The target is a bacterial transposon-transfer assisting protein.

Target sequence: MNITFEERQLMSLYNTGTRVGLIAALEEMRGYLAADETELRELTDNAAAKLRRMSDAEYDALDLFPDFEKEDMDAE

Starting nanobody sequence: QLQLVESGGGLVQAGGSMRLSCAASGNTFLITMGWHRQAPGKQRELVAAINLFSTSYDDSVKGRFTISRDNTKNTVYLQMNSLKVEDTAVYYCAHLHFSSGEALYWGQGTQVTVSS

The predicted pose of the binder on its target:
């Protein structure tokens, strides 16, 4: 299953250690998005849909731990 | 109900360091967060922001302040180094609109006082 960079970043941010827990965290956060944050809502929905379609074994293989480093694009 | 709780403020001498924390209540993690400050007699100003991909800073604090987040604690931090007396202010954590940067929710604020 193809996981985009943005989807991986979002999944890593909300990862709870289980596929079902990650889905639940994304759905909870989705409820706090402002009405006009439609692009972020779409990203969240796409990530959750992919998580629902995959198995727990596929989820475990995603390596959602910290190979991303926080990127300070303007940290001078 | 969403609540933002700041902590870590206090008194510090010029040149010193301090770290502020902002926790979101209700098991909610917020994608776009920022720190604002309001000095006596001045308007509230954005100091630093963090979103899913990047950080940004006001020019007055670049190189001295660092915004970061801890995914495991649903917490955003502001590390303040090389503090100056003009950094004295009430610091507010805010949840920001992803695109516009408009503050949607505010915390109660924490006082930072820098003495010379």
């Amino acid at each position: 299953m193809n996981i985009t960079f943005e989807e991986r970043q979002l999944m890593s941010l909300y990862n709870t250690g289980t596929r079902v827990g990650l889905i639940a965290a994304l759905e909870e956060m989705r409820g706090y998005l402002a009405a006009d944050e439609t692009e972020l809502r779409e990203l969240t929905d796409n990530a959750a849909a992919k998580l629902r379609r995959m198995s727990d074994a596929e989820y475990d293989a995603l390596d959602l731990f910290p190979d991303f480093e926080k990127e300070d694009m303007d940290a001078e | 109900q969403l609540q933002l709780v700041e902590s870590g403020g206090g008194l510090v001498q010029a040149g010193g360091s301090m770290r502020l924390s902002c926790a979101a209540s209700g098991n909610t993690f917020l994608i776009t967060m920022g720190w604002h400050r309001q000095a006596p007699g001045k308007q509230r100003e954005l100091v630093a922001a963090i979103n899913l991909f990047s950080t940004s800073y006001d020019d007055s604090v670049k190189g001295r302040f660092t915004i970061s987040r801890d995914n495991t604690k649903n917490t955003v931090y502001l590390q303040m180094n090389s503090l100056k007396v003009e950094d004295t202010a009430v610091y507010y954590c805010a949840h920001l609109h992803f695109s516009s940067g408009e503050a949607l929710y505010w915390g109660q604020g924490t006082q930072v006082t820098v003495s010379s």

All structures and outcomes here are computed, not measured in an experiment.

The first candidate carries Thr28→Ile in the binder's CDR1 (numbering is sequential along each chain). The starting design cannot be placed reliably on the target, so its contacts are unknown. Does the mutant bind more or less avidly?

Prediction: Less avidly, it seems. The mutation replaces a hydroxyl with hydrocarbon, but no dependable contacts explain the result. The starting design remains the running best.

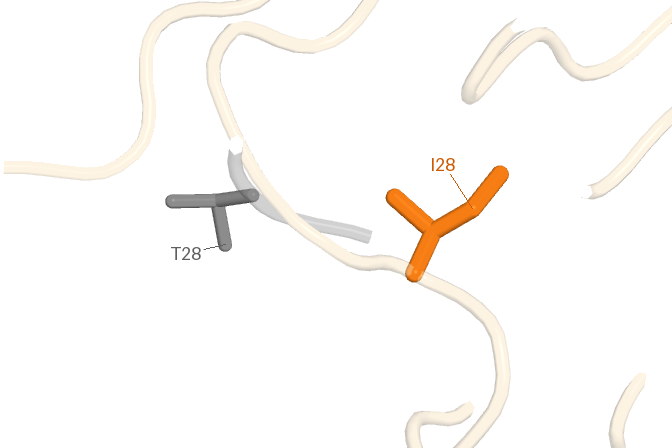
Thr28→Ile, with the old side chain gray and the new one orange; target residues, blue in close-ups, are too distant to appear. In every panel, a dashed line is a polar contact in that particular model; the text follows the consensus of the predictions, so the two can differ.

Is binding better after Leu52→Arg/Tyr57→Lys, which puts two positive charges in CDR2, or not?

Prediction: It is worse. The binder's placement stays uncertain, and neither mutation can be blamed individually.

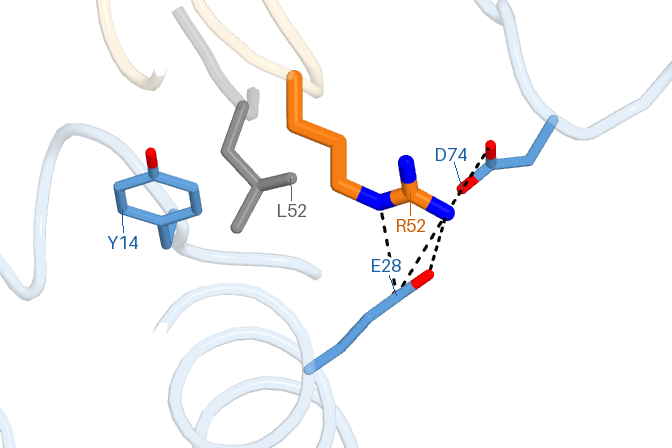
Leu52→Arg, with target Tyr14, Glu28 and Asp74.

How does the CDR1 variant Gly26→Glu compare with the running best in affinity?

Prediction: It falls short. Losing glycine may restrict the loop, though there is no trustworthy pose to confirm this.

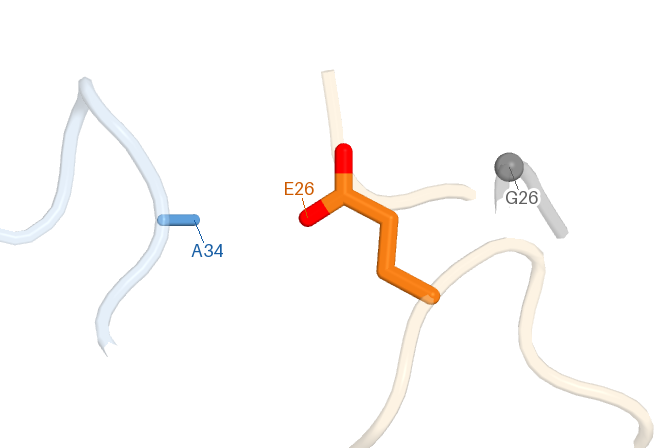
Gly26→Glu, with target Ala34.

Is the CDR2 variant Thr55→Asn a stronger or weaker binder than the running best?

Prediction: Neither, about on par. Asn55 makes no lasting contact with the target, which may be why this polar exchange matters little. It is not carried forward.

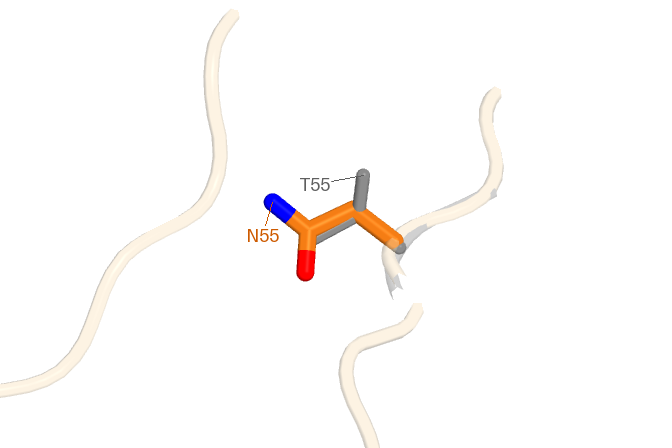
Thr55→Asn, with no target residue near enough to draw.

After Leu30→Ile in CDR1, does the nanobody bind more or less avidly?

Prediction: Less avidly, it seems. Isoleucine branches closer to the backbone, but the complex is too uncertain to show whether that matters.

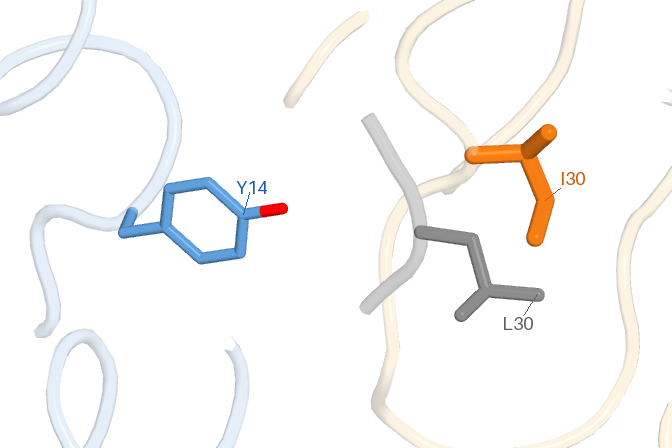
Leu30→Ile, with target Tyr14.

Is binding better after Leu52→Glu in CDR2, or not?

Prediction: No, it is worse, and the pose is still unresolved. Both candidates with a charge at position 52 fare poorly, suggesting a preference for a hydrophobic side chain.

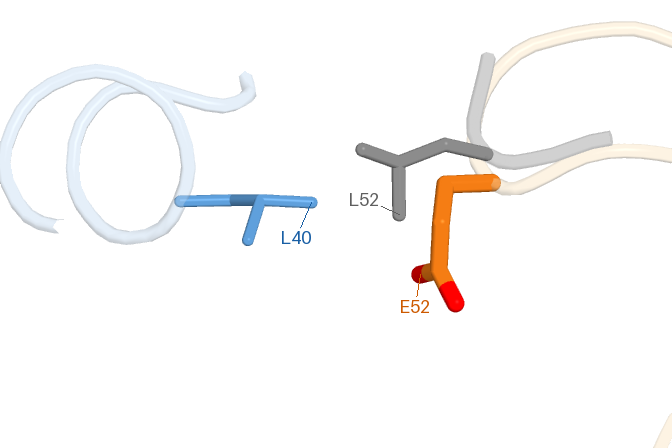
Leu52→Glu, with target Leu40.

How does His95→Ile, at the base of CDR3, compare with the running best in affinity?

Prediction: It falls short. No reliable contacts are available to explain why.

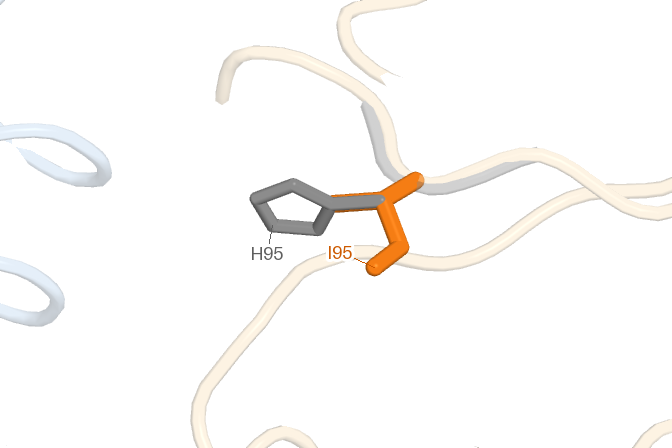
His95→Ile, with no target residue close enough to show.

Is Leu104→Ser, which puts a small polar residue in CDR3, a stronger or weaker binder than the running best?

Prediction: Weaker. With no settled binding mode, the cause is unclear.

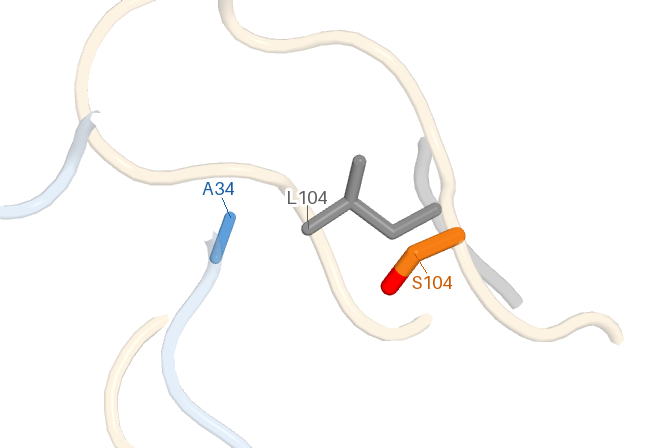
Leu104→Ser, with target Ala34.

The running best is still the starting design. After Phe29→Asn, which exchanges an aromatic ring in CDR1 for a small amide, does it bind more or less avidly?

Prediction: Far more avidly, it seems. The binder now takes a well-defined position, with Asn29 resting against target Met29. The bulky ring may have kept CDR1 from settling on this helical surface. This candidate becomes the running best.

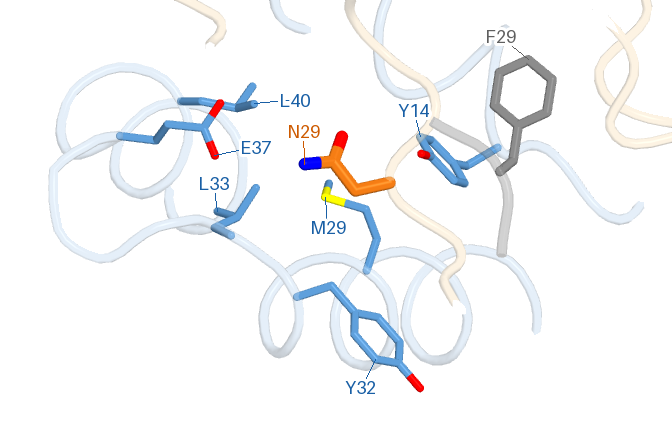
Phe29→Asn, with target Tyr14, Met29, Tyr32, Leu33, Glu37 and Leu40.

Phe53 in CDR2 lies against target Phe5, Glu6 and Gln9. Is binding better after Phe53→His, or not?

Prediction: It is much worse, and the binder can no longer be placed with confidence. Histidine is also aromatic but more polar, so this position probably depends on hydrophobic character. Phe53 stays.

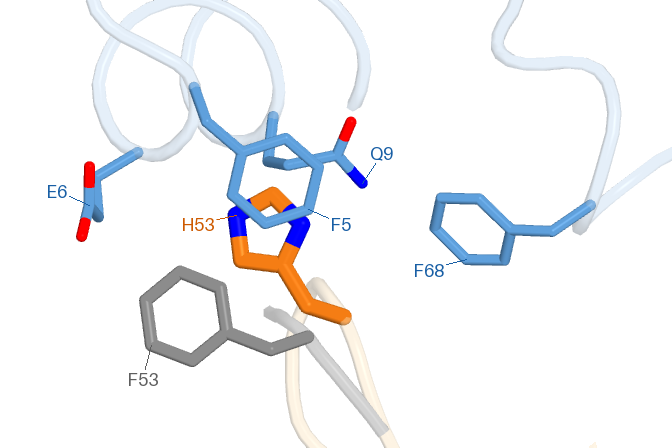
Phe53→His, overlaid on the earlier pose, with target Phe5, Glu6, Gln9 and Phe68.

Asn27 in CDR1 sits against Tyr32, on a target helix. How does Asn27→Ser compare with the running best in affinity?

Prediction: It outperforms the running best and replaces it. Ser27 touches the same tyrosine, so the contacts alone do not explain the gain; a shorter polar side chain may fit more easily beside the ring. Ser27 and Asn29 both go forward.

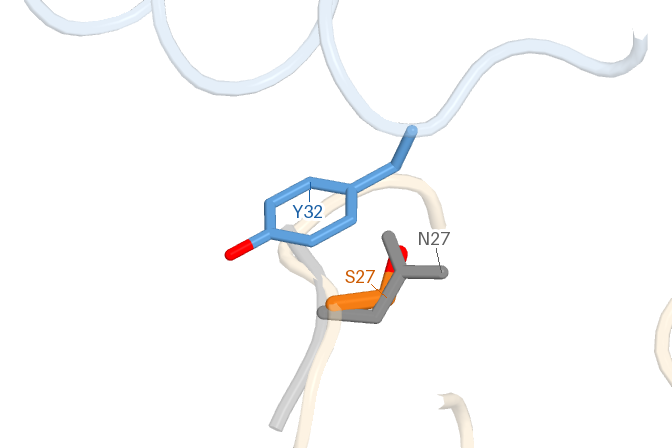
Asn27→Ser, with target Tyr32.

Thr28 in CDR1 hydrogen-bonds through its backbone to target Tyr14, touches target Glu28 and hydrogen-bonds to the backbone of target Met29. Is the Thr28→Ala variant a stronger or weaker binder than the running best?

Prediction: Weaker. Ala28 keeps the bond to Tyr14 and nestles against target Glu28, Met29 and Tyr32, but it has no hydroxyl to bond with Met29. That loss likely contributes. In CDR3, binder Phe98 also stops packing against target Glu37.

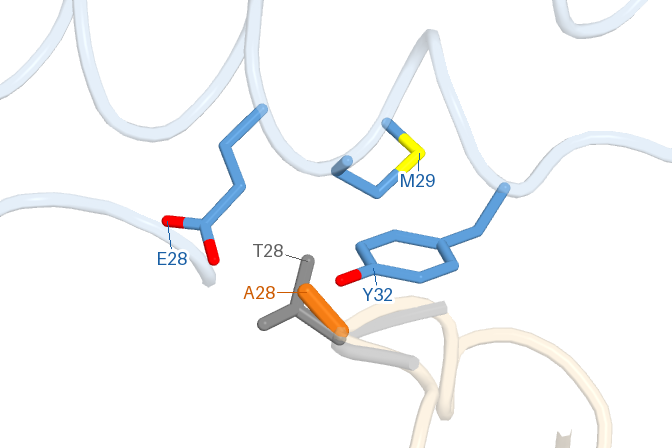
Thr28→Ala, with target Glu28, Met29 and Tyr32.

Binder Thr28 thus stays, engaging target Tyr14, Glu28 and Met29. After Thr28→Ile, this time flanked by Ser27 and Asn29, does the nanobody bind more or less avidly?

Prediction: Far less avidly, it seems, and no dependable pose remains. Like alanine, isoleucine lacks the hydroxyl, and its extra bulk may also crowd the target helix, which would account for the larger setback.

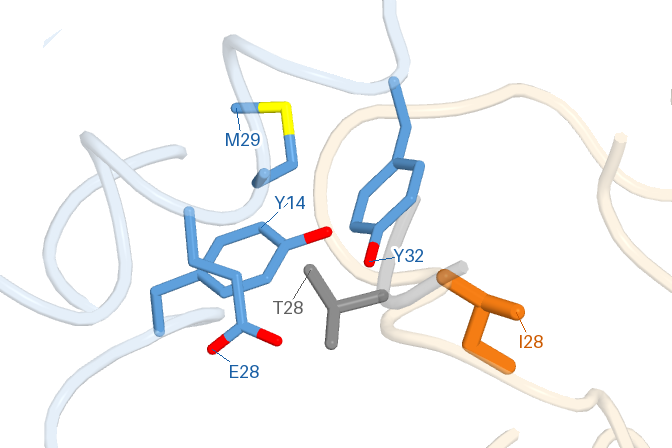
Thr28→Ile, overlaid on the earlier pose, with target Tyr14, Glu28, Met29 and Tyr32.

In CDR1, Ser27 meets target Tyr32 and Asn29 meets target Met29. Is binding better after Ser27→Gly/Asn29→Ser, or not?

Prediction: It is worse. Ser29 still reaches Met29, but Gly27 only grazes Tyr32. Binder Thr28 loses its bond to target Tyr14 and its contact with Glu28, while binder His97 loses a hydrogen bond to target Asp36. Trimming both side chains may loosen the binder's seating, though their effects cannot be separated.

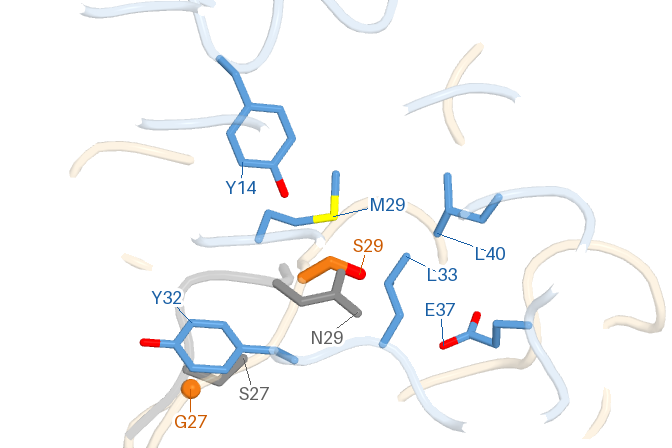
Ser27→Gly/Asn29→Ser, with target Tyr14, Met29, Tyr32, Leu33, Glu37 and Leu40.

Leu96 in CDR3 makes only glancing contact with Glu37, in a target loop. How does Leu96→Pro compare with the running best in affinity?

Prediction: It falls far short, and the binding mode becomes uncertain. Proline constrains the backbone and removes its amide hydrogen, so it may distort the stretch that presents binder His97 and Phe98 to the target.

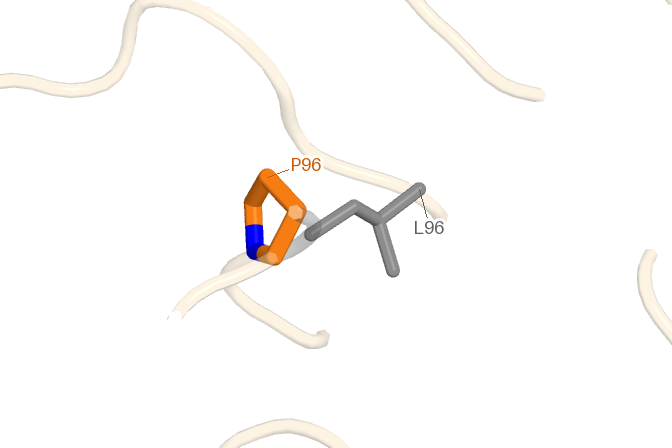
Leu96→Pro, overlaid on the earlier pose, with no target residue near enough to draw.

Gly26 in CDR1 just brushes target Tyr32. His97 in CDR3 hydrogen-bonds to target Asp36 and lies against both Asp36 and Glu37. Is the Gly26→Trp/His97→Asn variant a stronger or weaker binder than the running best?

Prediction: Much weaker, with no reliable placement. Added bulk in CDR1, a changed contact with the acidic target loop, or both could be responsible.

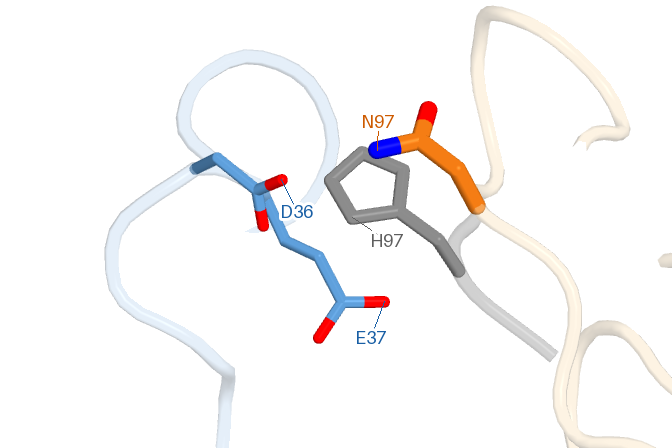
His97→Asn, with target Asp36 and Glu37.

After Gly26→Trp alone, at that light contact with target Tyr32, does the nanobody bind more or less avidly than the running best?

Prediction: Far less avidly, it seems, again without a clear pose. Tryptophan is enough to cause a large loss, leaving the effect of His97→Asn unknown. Since glutamate also fares poorly here, the loop may need glycine's small size or backbone freedom.

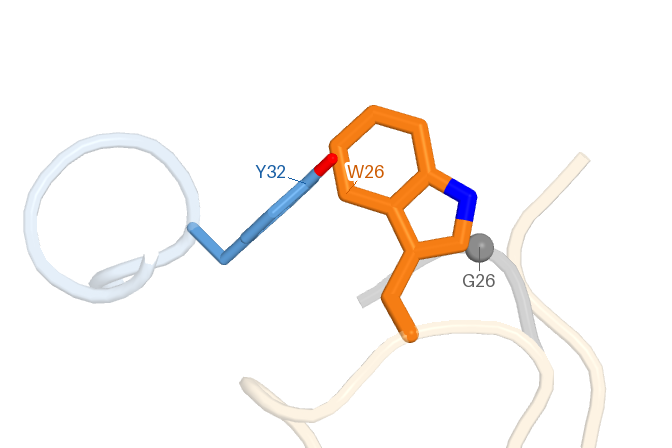
Gly26→Trp, overlaid on the earlier pose, with target Tyr32.

In CDR2, Asn51 has no consistent target partner, while Phe53 rests on target Phe5, Glu6 and Gln9. Is binding better after Asn51→Arg/Phe53→Leu, or not?

Prediction: Better, yes, and both mutations are kept. Arg51 forms a salt bridge with target Glu6. Leu53 hydrogen-bonds through its backbone to target Gln9 and fits against Gln9, Leu13, Phe68 and Glu69.

The binder also shifts. Its Ile31 gains contact with target Leu10, its Leu52 meets target Glu6, and its Ser54 hydrogen-bonds to target Gln9. In exchange, binder Thr28 gives up target Tyr14 and Glu28, and binder His97 loses its earlier hydrogen bond to target Asp36, although it bonds to that residue's backbone in the new pose. Charge pairing and hydrophobic fit along the helices plausibly outweigh these losses, but neither mutation can be credited alone.

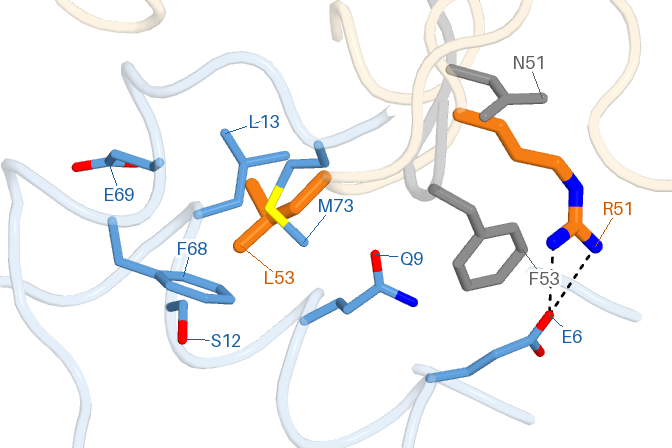
Asn51→Arg/Phe53→Leu, with target Glu6, Gln9, Ser12, Leu13, Phe68, Glu69 and Met73.

The highest-ranked design in the series carries Asn27→Ser/Phe29→Asn/Asn51→Arg/Phe53→Leu. It has a confidently modelled interface and is predicted to bind far better than the starting design.

Final sequence: QLQLVESGGGLVQAGGSMRLSCAASGSTNLITMGWHRQAPGKQRELVAAIRLLSTSYDDSVKGRFTISRDNTKNTVYLQMNSLKVEDTAVYYCAHLHFSSGEALYWGQGTQVTVSS

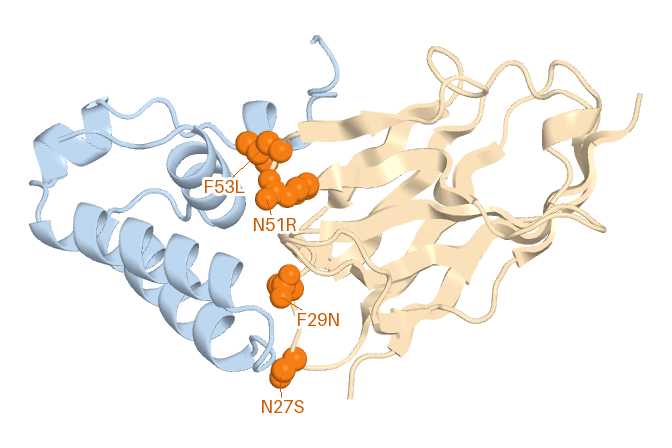
The final complex, with the target pale blue, the binder pale orange and the side chains that differ from the start as orange spheres.

Against this target, the predictions favor a CDR1 with small polar side chains at positions 27 and 29: serine beside target Tyr32 and asparagine beside target Met29. Binder Ile31 supplies hydrophobic contact with target Leu10, Tyr14, Met29 and Leu40.

In CDR2, they favor a positive charge at 51, facing target Glu6, together with hydrophobic side chains at 52 and 53. Leu52 reaches target Leu10 and Leu43, Leu53 reaches target Leu13 and Phe68, and Ser54 adds a hydrogen bond to target Gln9. The binder's framework residues Arg69 and Asn71 also rest on target Leu13.

CDR3 meets an acidic stretch with hydrogen bonds, from His97 to target Asp36, from the Phe98 backbone to target Glu37 and from Ser99 to target Glu39, while Phe98 also covers target Leu40 and Leu43. These roles, like those of Ile31, Ser54 and the framework, rest on modelled contacts and not on isolated mutations.

The predictions argue against replacing binder Gly26, removing the hydroxyl at 28 (at least before the pose shifts), or placing a bulky ring at 29, a charge at 52, histidine at 53 or proline at 96. They also favor keeping Leu30, His95 and Leu104, although no reliable contacts explain why.